Biochemist: The target is a metal-dependent transcriptional regulator from Gordonia.

Target sequence: MTATTPVGADPLAAVSPTMSAFLRTIYNLHEDHVPVRRARIRERLNLSGPTVTQAVARMLDAGLVEDRHGQYLAFTDQGLRVAVVAVRRHRLAERMLTDLLSIPAQHAHAEAMRWGQMIGEETERAIVASLDDPTHSPWGNPIPGLELIGGPESVFVEPDLLYQLGPPGSTVTALVRSISEDTQDDPEIADALVGAGIVPGAQLKITVGEAAFELRGLGRYDLPVKSAHMVRVDVLE

Starting minibinder: DDEELLEELIKLYAELKELLDKYESGEADSEEEMEEIEEEFREKFLEFVEVFAELKNRSYGFANKNKLLYKRFQEIRDEDN

This is the structural model for those sequences.
Amino acid sequence: MTATTPVGADPLAAVSPTMSAFLRTIYNLHEDHVPVRRARIRERLNLSGPTVTQAVARMLDAGLVEDRHGQYLAFTDQGLRVAVVAVRRHRLAERMLTDLLSIPAQHAHAEAMRWGQMIGEETERAIVASLDDPTHSPWGNPIPGLELIGGPESVFVEPDLLYQLGPPGSTVTALVRSISEDTQDDPEIADALVGAGIVPGAQLKITVGEAAFELRGLGRYDLPVKSAHMVRVDVLE
Amino acid sequence: DDEELLEELIKLYAELKELLDKYESGEADSEEEMEEIEEEFREKFLEFVEVFAELKNRSYGFANKNKLLYKRFQEIRDEDN
């Protein structure tokens, strides 16, 4: 799709911080392979049903999302472009906070939500220039759209998902690839994972249980089966 | 010279925090005032990143200096609590 925005216009200039949060959440649901339903958005943002309904209506009217057969929402081309910029700024802000300011990753996520809404493209380029090839967030999630500001193209490789590891009793060795955004929104869970050494690049021994995955890094964390999306891995075997 | 860069970073961080707090509080009375806060924040944030990069590139003991900055930044964040 050819952009209709004037040259040099900030894609987020016409989008409120609240709308930006909705767009990021929809993007994150796609990353988690969760169909984008209003209930999932409500849960992730901890908002009332009427609030989500109103925001979705505004996104539909603005041409940012479309309804797919009454089953889920999908980005339009324009909606995805705006969402990519919002997610990119958030993840670049996270990298700035962790890499330049040495703020621990579990604290940087909340700060990046504040700082990311205030930065523009020139600052993004400065962050990219100041870091050696920043391609992933501190939580291992790819930074999208870097090629649009002179950075490297994103390369997607499918992770191994916890619910695919086999029946209860199965044990695998794996590397942590990434931690989902909704996990980062829960400071108690984020602190517990970091405390157990369950961070991107760490090696884990994973035991599949009937109700939970036993994740063993430096310490142990039992991840409920319903939360399998929170940790993505690469099985080493 | 490194000490001057460290002091400048601490000052810029405090100013950025103040601008962000002002933006979030709603103290601005107009769209024009909000735009002025956003522009000032972006200018100072860019300056902060550039000064930080200069310190990183010049400093032989950057890791220790970075820990001192983190501690000072945390103190600035906590002063309002």

Structural biologist: Every structure and outcome here comes from computational prediction, with nothing measured at the bench.

Biochemist: What do R42K, L46Y and F52W do in the binder's second helix?

Structural biologist: Predicted affinity hardly moves, so the starting design stays. K42 loses arginine's packing against target I119, and Y46 lies against target A126 instead of E122. W52 gives up target L101 but adds a hydrogen bond to the L100 backbone. Gains and losses may cancel.

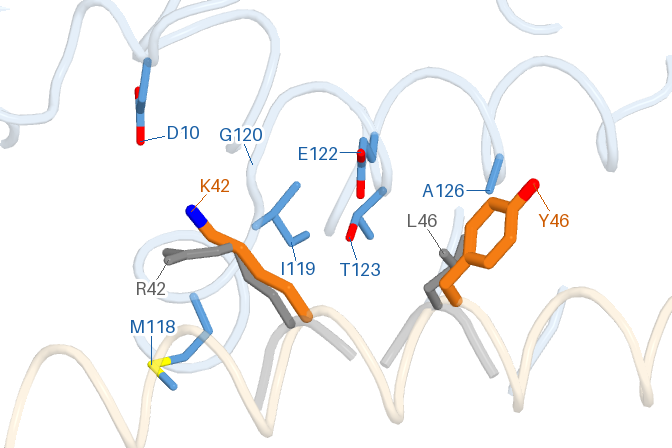
R42K and L46Y near target I119, E122 and A126, with old side chains gray, new ones orange and target residues blue. Dashes in these pictures mark polar contacts in a single prediction; a bond that most other predictions lack is treated as absent in the text.

Biochemist: And F52W paired with Y23M, in the first helix?

Structural biologist: That pair underperforms the starting design in silico. M23 still touches target M118, while W52 trades target L101 for S130, this time without the hydrogen bond. Losing that nonpolar contact or the ring at binder position 23 could be responsible.

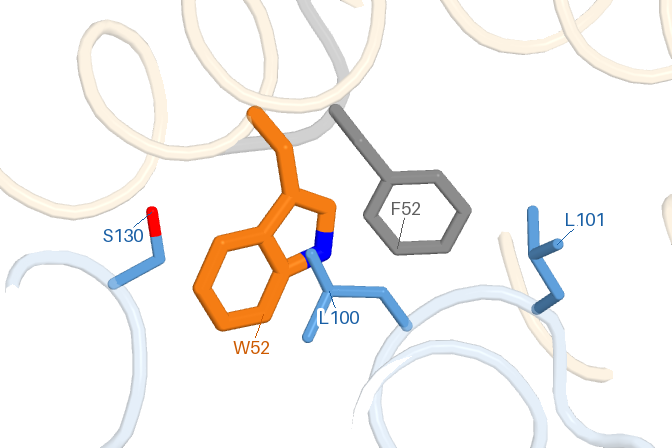
F52W beside target L100, L101 and S130.

Biochemist: What about F41V with F45N?

Structural biologist: Predicted affinity falls, and the complex is too uncertain to read new contacts from. Originally, binder F41 covers target W115 and M118, and F45 touches target M96, W115, I119 and T123. Shrinking both, and making one polar, probably leaves this hydrophobic patch poorly covered.

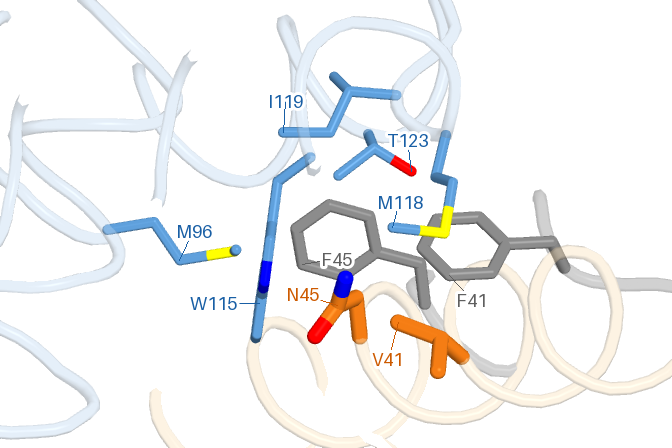
F45N and F41V with target M96, W115, M118, I119 and T123.

Biochemist: How does V49F with R77L fare?

Structural biologist: It underperforms in silico, with no reliable binding arrangement. Binder V49 sits against target A126 and I127, where a ring might be crowded. R77, in the binder's third helix, only grazes target I103 and E111, though leucine removes a charge near that glutamate.

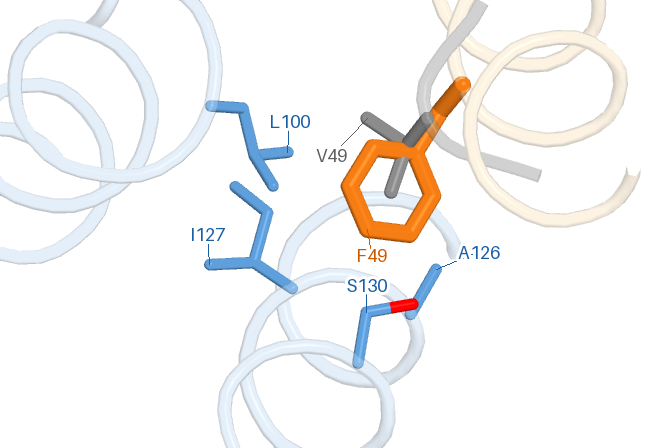
V49F near target L100, A126, I127 and S130.

Biochemist: Suppose the mutations are F41M, R42M and R77K?

Structural biologist: Predicted affinity drops, even though K77 forms a salt bridge with target E111. M41 keeps target M118 but misses W115, which binder L16 also loses, and M42 lets go of target I119. The reduced packing may outweigh the new charge pair.

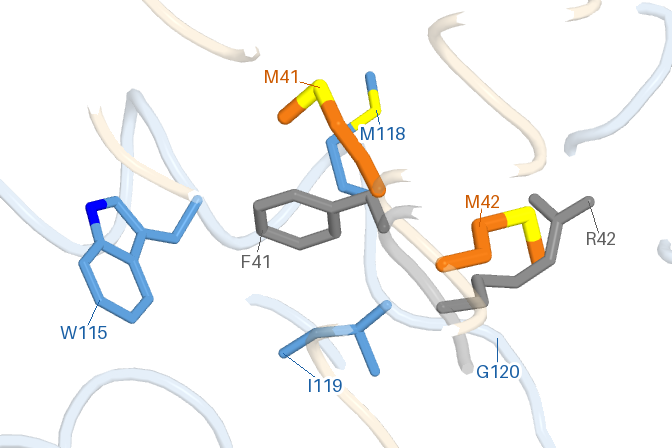
R42M and F41M beside target W115, M118, I119 and G120.

Biochemist: And R42M with F41L?

Structural biologist: This trial comes out about level with the starting design in silico and is not kept. Binder positions 41 and 16 again lose target W115, so that loss alone cannot explain the previous drop. Binder V49 picks up target M96, which may compensate.

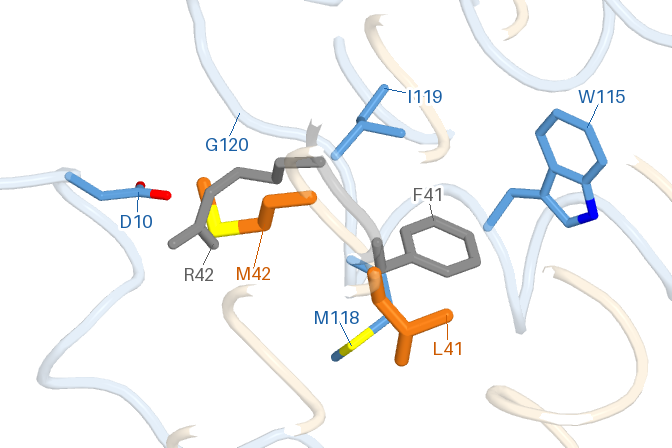
R42M and F41L beside target W115, M118 and I119.

Biochemist: What happens with E24Q and E38W?

Structural biologist: Predicted affinity falls sharply, and the binder cannot be placed with confidence. In the first helix, neutral glutamine cannot keep E24's salt bridge to target R114. In the second, tryptophan brings considerable bulk to where E38 meets target M118. Either could be costly.

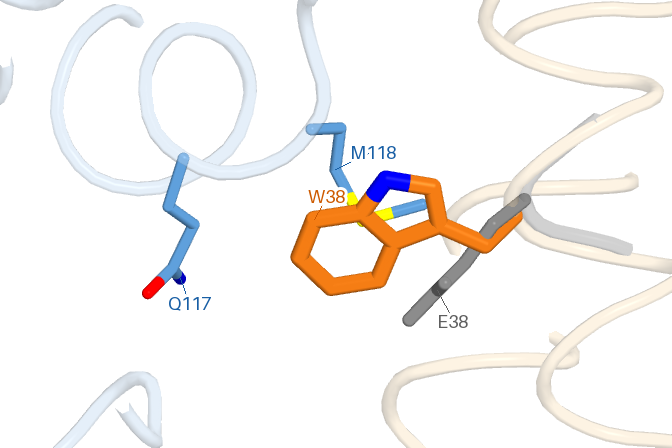
E38W near target Q117 and M118.

Biochemist: How about L20M with E38D?

Structural biologist: They underperform in silico, again without a trustworthy structure. Binder L20 rests against target R114, and methionine is more flexible. Aspartate keeps its charge but has less carbon to offer target M118. Both are plausible causes, but unconfirmed.

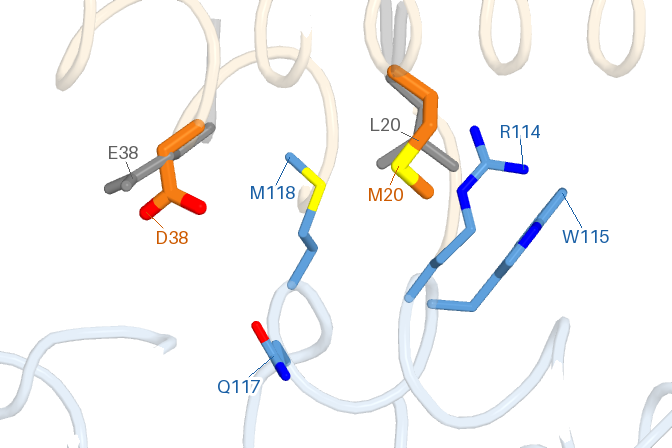
L20M and E38D with target R114, W115, Q117 and M118.

Biochemist: And L20I with E38F, at the same positions?

Structural biologist: Predicted affinity rises, making this the best design so far. I20 touches target W115 as well as R114, and F38 puts a nonpolar ring against target M118, probably a better match for methionine than a carboxylate. Binder R42 also shifts from target I119 to a salt bridge with E122. Neither mutation can be credited alone.

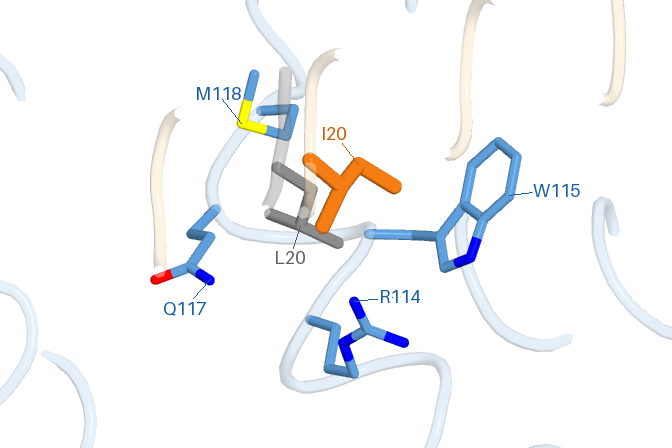
L20I beside target R114, W115, Q117 and M118.

Biochemist: On that design, what do L19I, F45Y and L46A do?

Structural biologist: They underperform it badly in silico, leaving the placement uncertain. Binder L19 only skims target M118, but F45 sits among target M96, T123 and I127, where an added hydroxyl might lack room or a partner. Alanine probably also forfeits L46's packing against target E122.

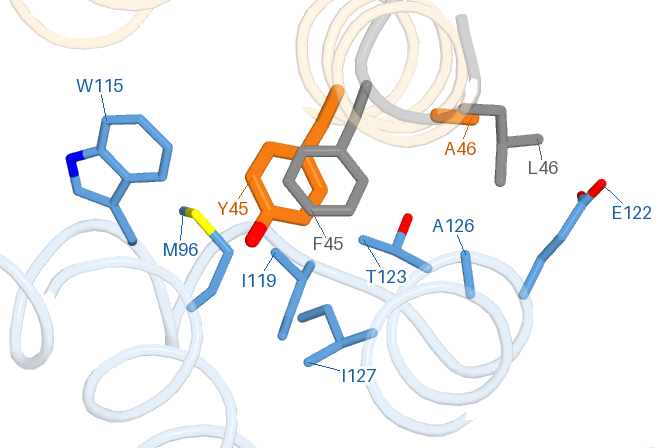
F45Y and L46A near target M96, E122, T123 and I127.

Biochemist: What of I20W, F41Y and N66L?

Structural biologist: Predicted affinity falls steeply, with no dependable model of the complex. Binder positions 20 and 41 both contact target W115, so enlarging them together could crowd it. In the third helix, leucine's side chain cannot replace N66's hydrogen bond to target S102.

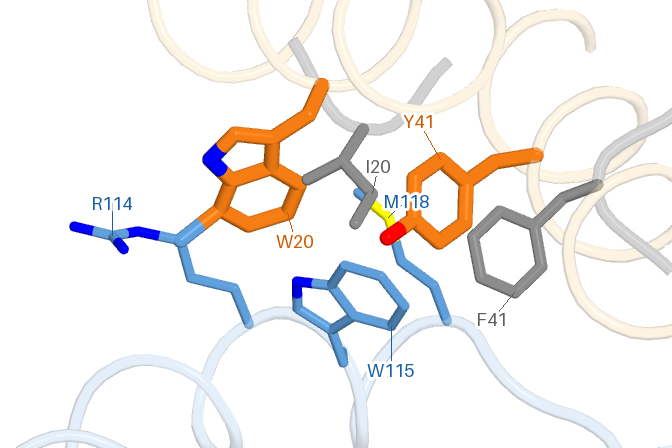
I20W and F41Y around target R114, W115 and M118.

Biochemist: How do R42N and V49I compare?

Structural biologist: They outperform the best design so far in silico, and both carry forward. N42 gives up the salt bridge to target E122 but hydrogen-bonds to target T123 and the backbone of M118 and G120. A short amide seems to suit this loop, which lysine and methionine only brushed. I49, one carbon larger than valine, restores a contact with target A126 that had slipped away.

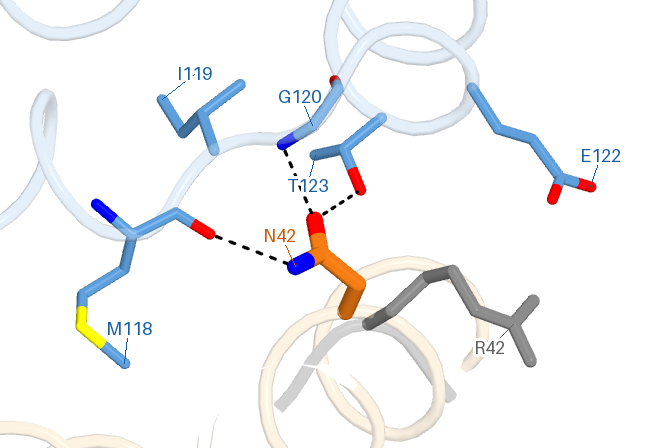
R42N with target M118, I119, G120, E122 and T123.

Biochemist: What follows from D21E and Y70E?

Structural biologist: Predicted affinity is essentially unchanged, and neither is kept. E21 loses aspartate's salt bridge to target R114. In the third helix, E70 retains target S102 but drops I103 and P104. Those contacts appear dispensable here.

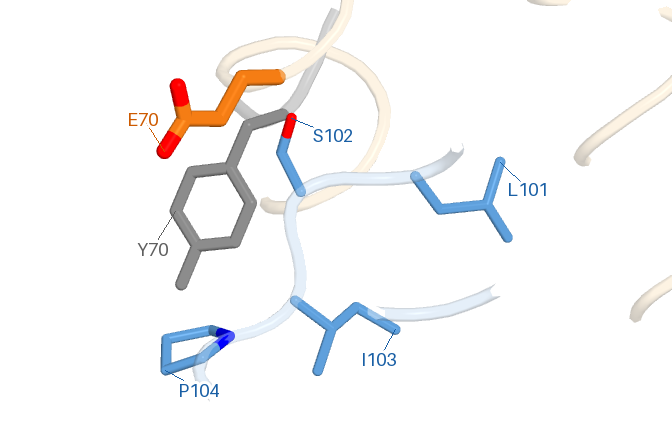
Y70E beside target L101, S102, I103 and P104.

Biochemist: And F52Y with N66K?

Structural biologist: Predicted affinity climbs, and this becomes the best design so far. Y52 stays against target L100 and adds a hydrogen bond to its backbone. K66 replaces the bond to target S102 with one to the D99 backbone. Both may satisfy exposed carbonyls, although W52 also bonded to the L100 backbone in a trial with no net gain.

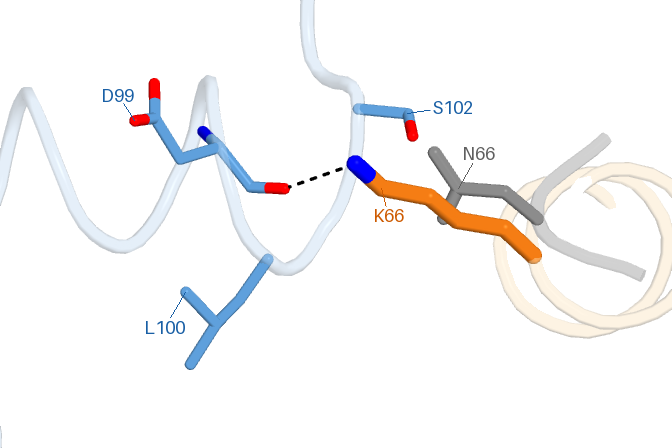
N66K near target D99, L100 and S102.

Biochemist: What do Y23F and F38M do?

Structural biologist: They finish roughly even in silico, so the best design so far stands. F23 keeps target Q117 and M118 and adds P17, suggesting the hydroxyl is not essential. M38 holds target M118 but loses I119 and G120, which F38 has been touching since R42N and V49I came in.

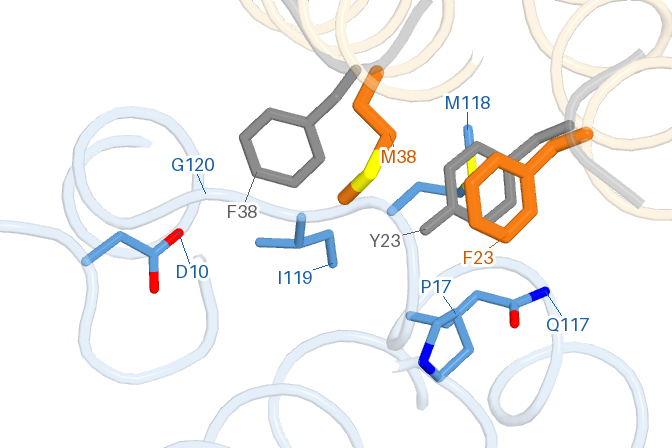
Y23F and F38M with target P17, Q117, M118, I119 and G120.

Biochemist: And F38I, F45V and Y70K together?

Structural biologist: They outperform the best design so far in silico and are kept, though each makes fewer contacts. I38 retains target M118, V45 keeps target M96, W115 and T123 but loses I127, and K70 holds only target S102. Elsewhere, binder Y13 gains a hydrogen bond and K17 a salt bridge to target E111, and binder F41 reaches target I119, while D21's salt bridge to target R114 goes. Smaller side chains may let the helices settle differently, but no single mutation is isolated.

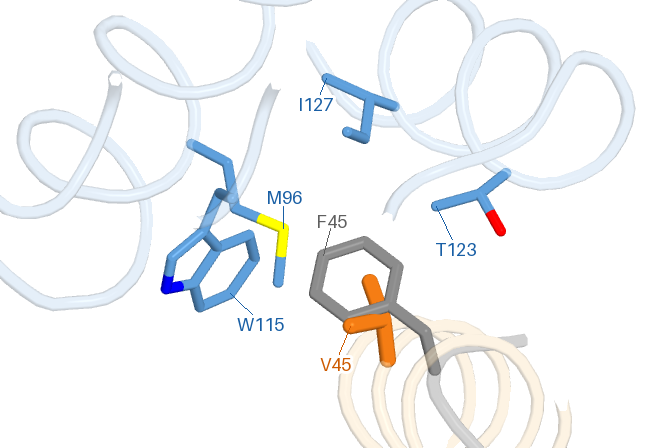
F45V among target M96, W115, T123 and I127.

Biochemist: Which design is best overall?

Structural biologist: That last one, which far outperforms the start in silico and has a confidently modelled interface. It carries L20I, E38I, R42N, F45V, V49I, F52Y, N66K and Y70K.

Final sequence: DDEELLEELIKLYAELKELIDKYESGEADSEEEMEEIIEEFNEKVLEFIEVYAELKNRSYGFANKKKLLKKRFQEIRDEDN

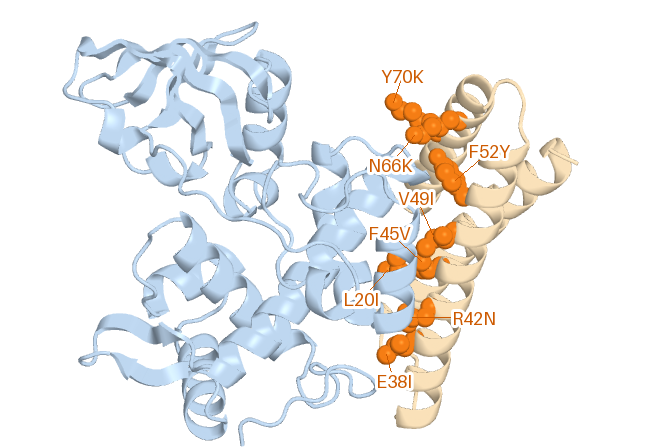
The whole final complex, with the target pale blue, the binder pale orange and side chains that differ from the start as orange spheres.

Biochemist: So what does this target want from a binder?

Structural biologist: The predictions favor a nonpolar core, closely fitted rather than simply bulky. Binder L16, F41, V45, F48, I49 and F73 cover the patch formed by target M96, L100, L101, W115, M118 and I127. Isoleucine suits binder position 20, against target R114, and moderately sized nonpolar side chains suit position 38, against target M118, with an aromatic ring nearby at binder position 23.

Around that core, they favor polar groups that reach the target's backbone: binder N42 at target M118 and G120, K66 at target D99, and perhaps Y52 at target L100. Complementary charges complete the edge, with binder E24 facing target R114, and binder K17 and R77 facing target E111. Binder positions 21 and 70 look more forgiving.

Since the mutations came in groups, the cautions are tentative. The predictions argue against tryptophan at binder positions 20 or 38, aspartate at 38, phenylalanine at 49, asparagine or tyrosine at 45, valine or tyrosine at 41, and removing the charge at 24.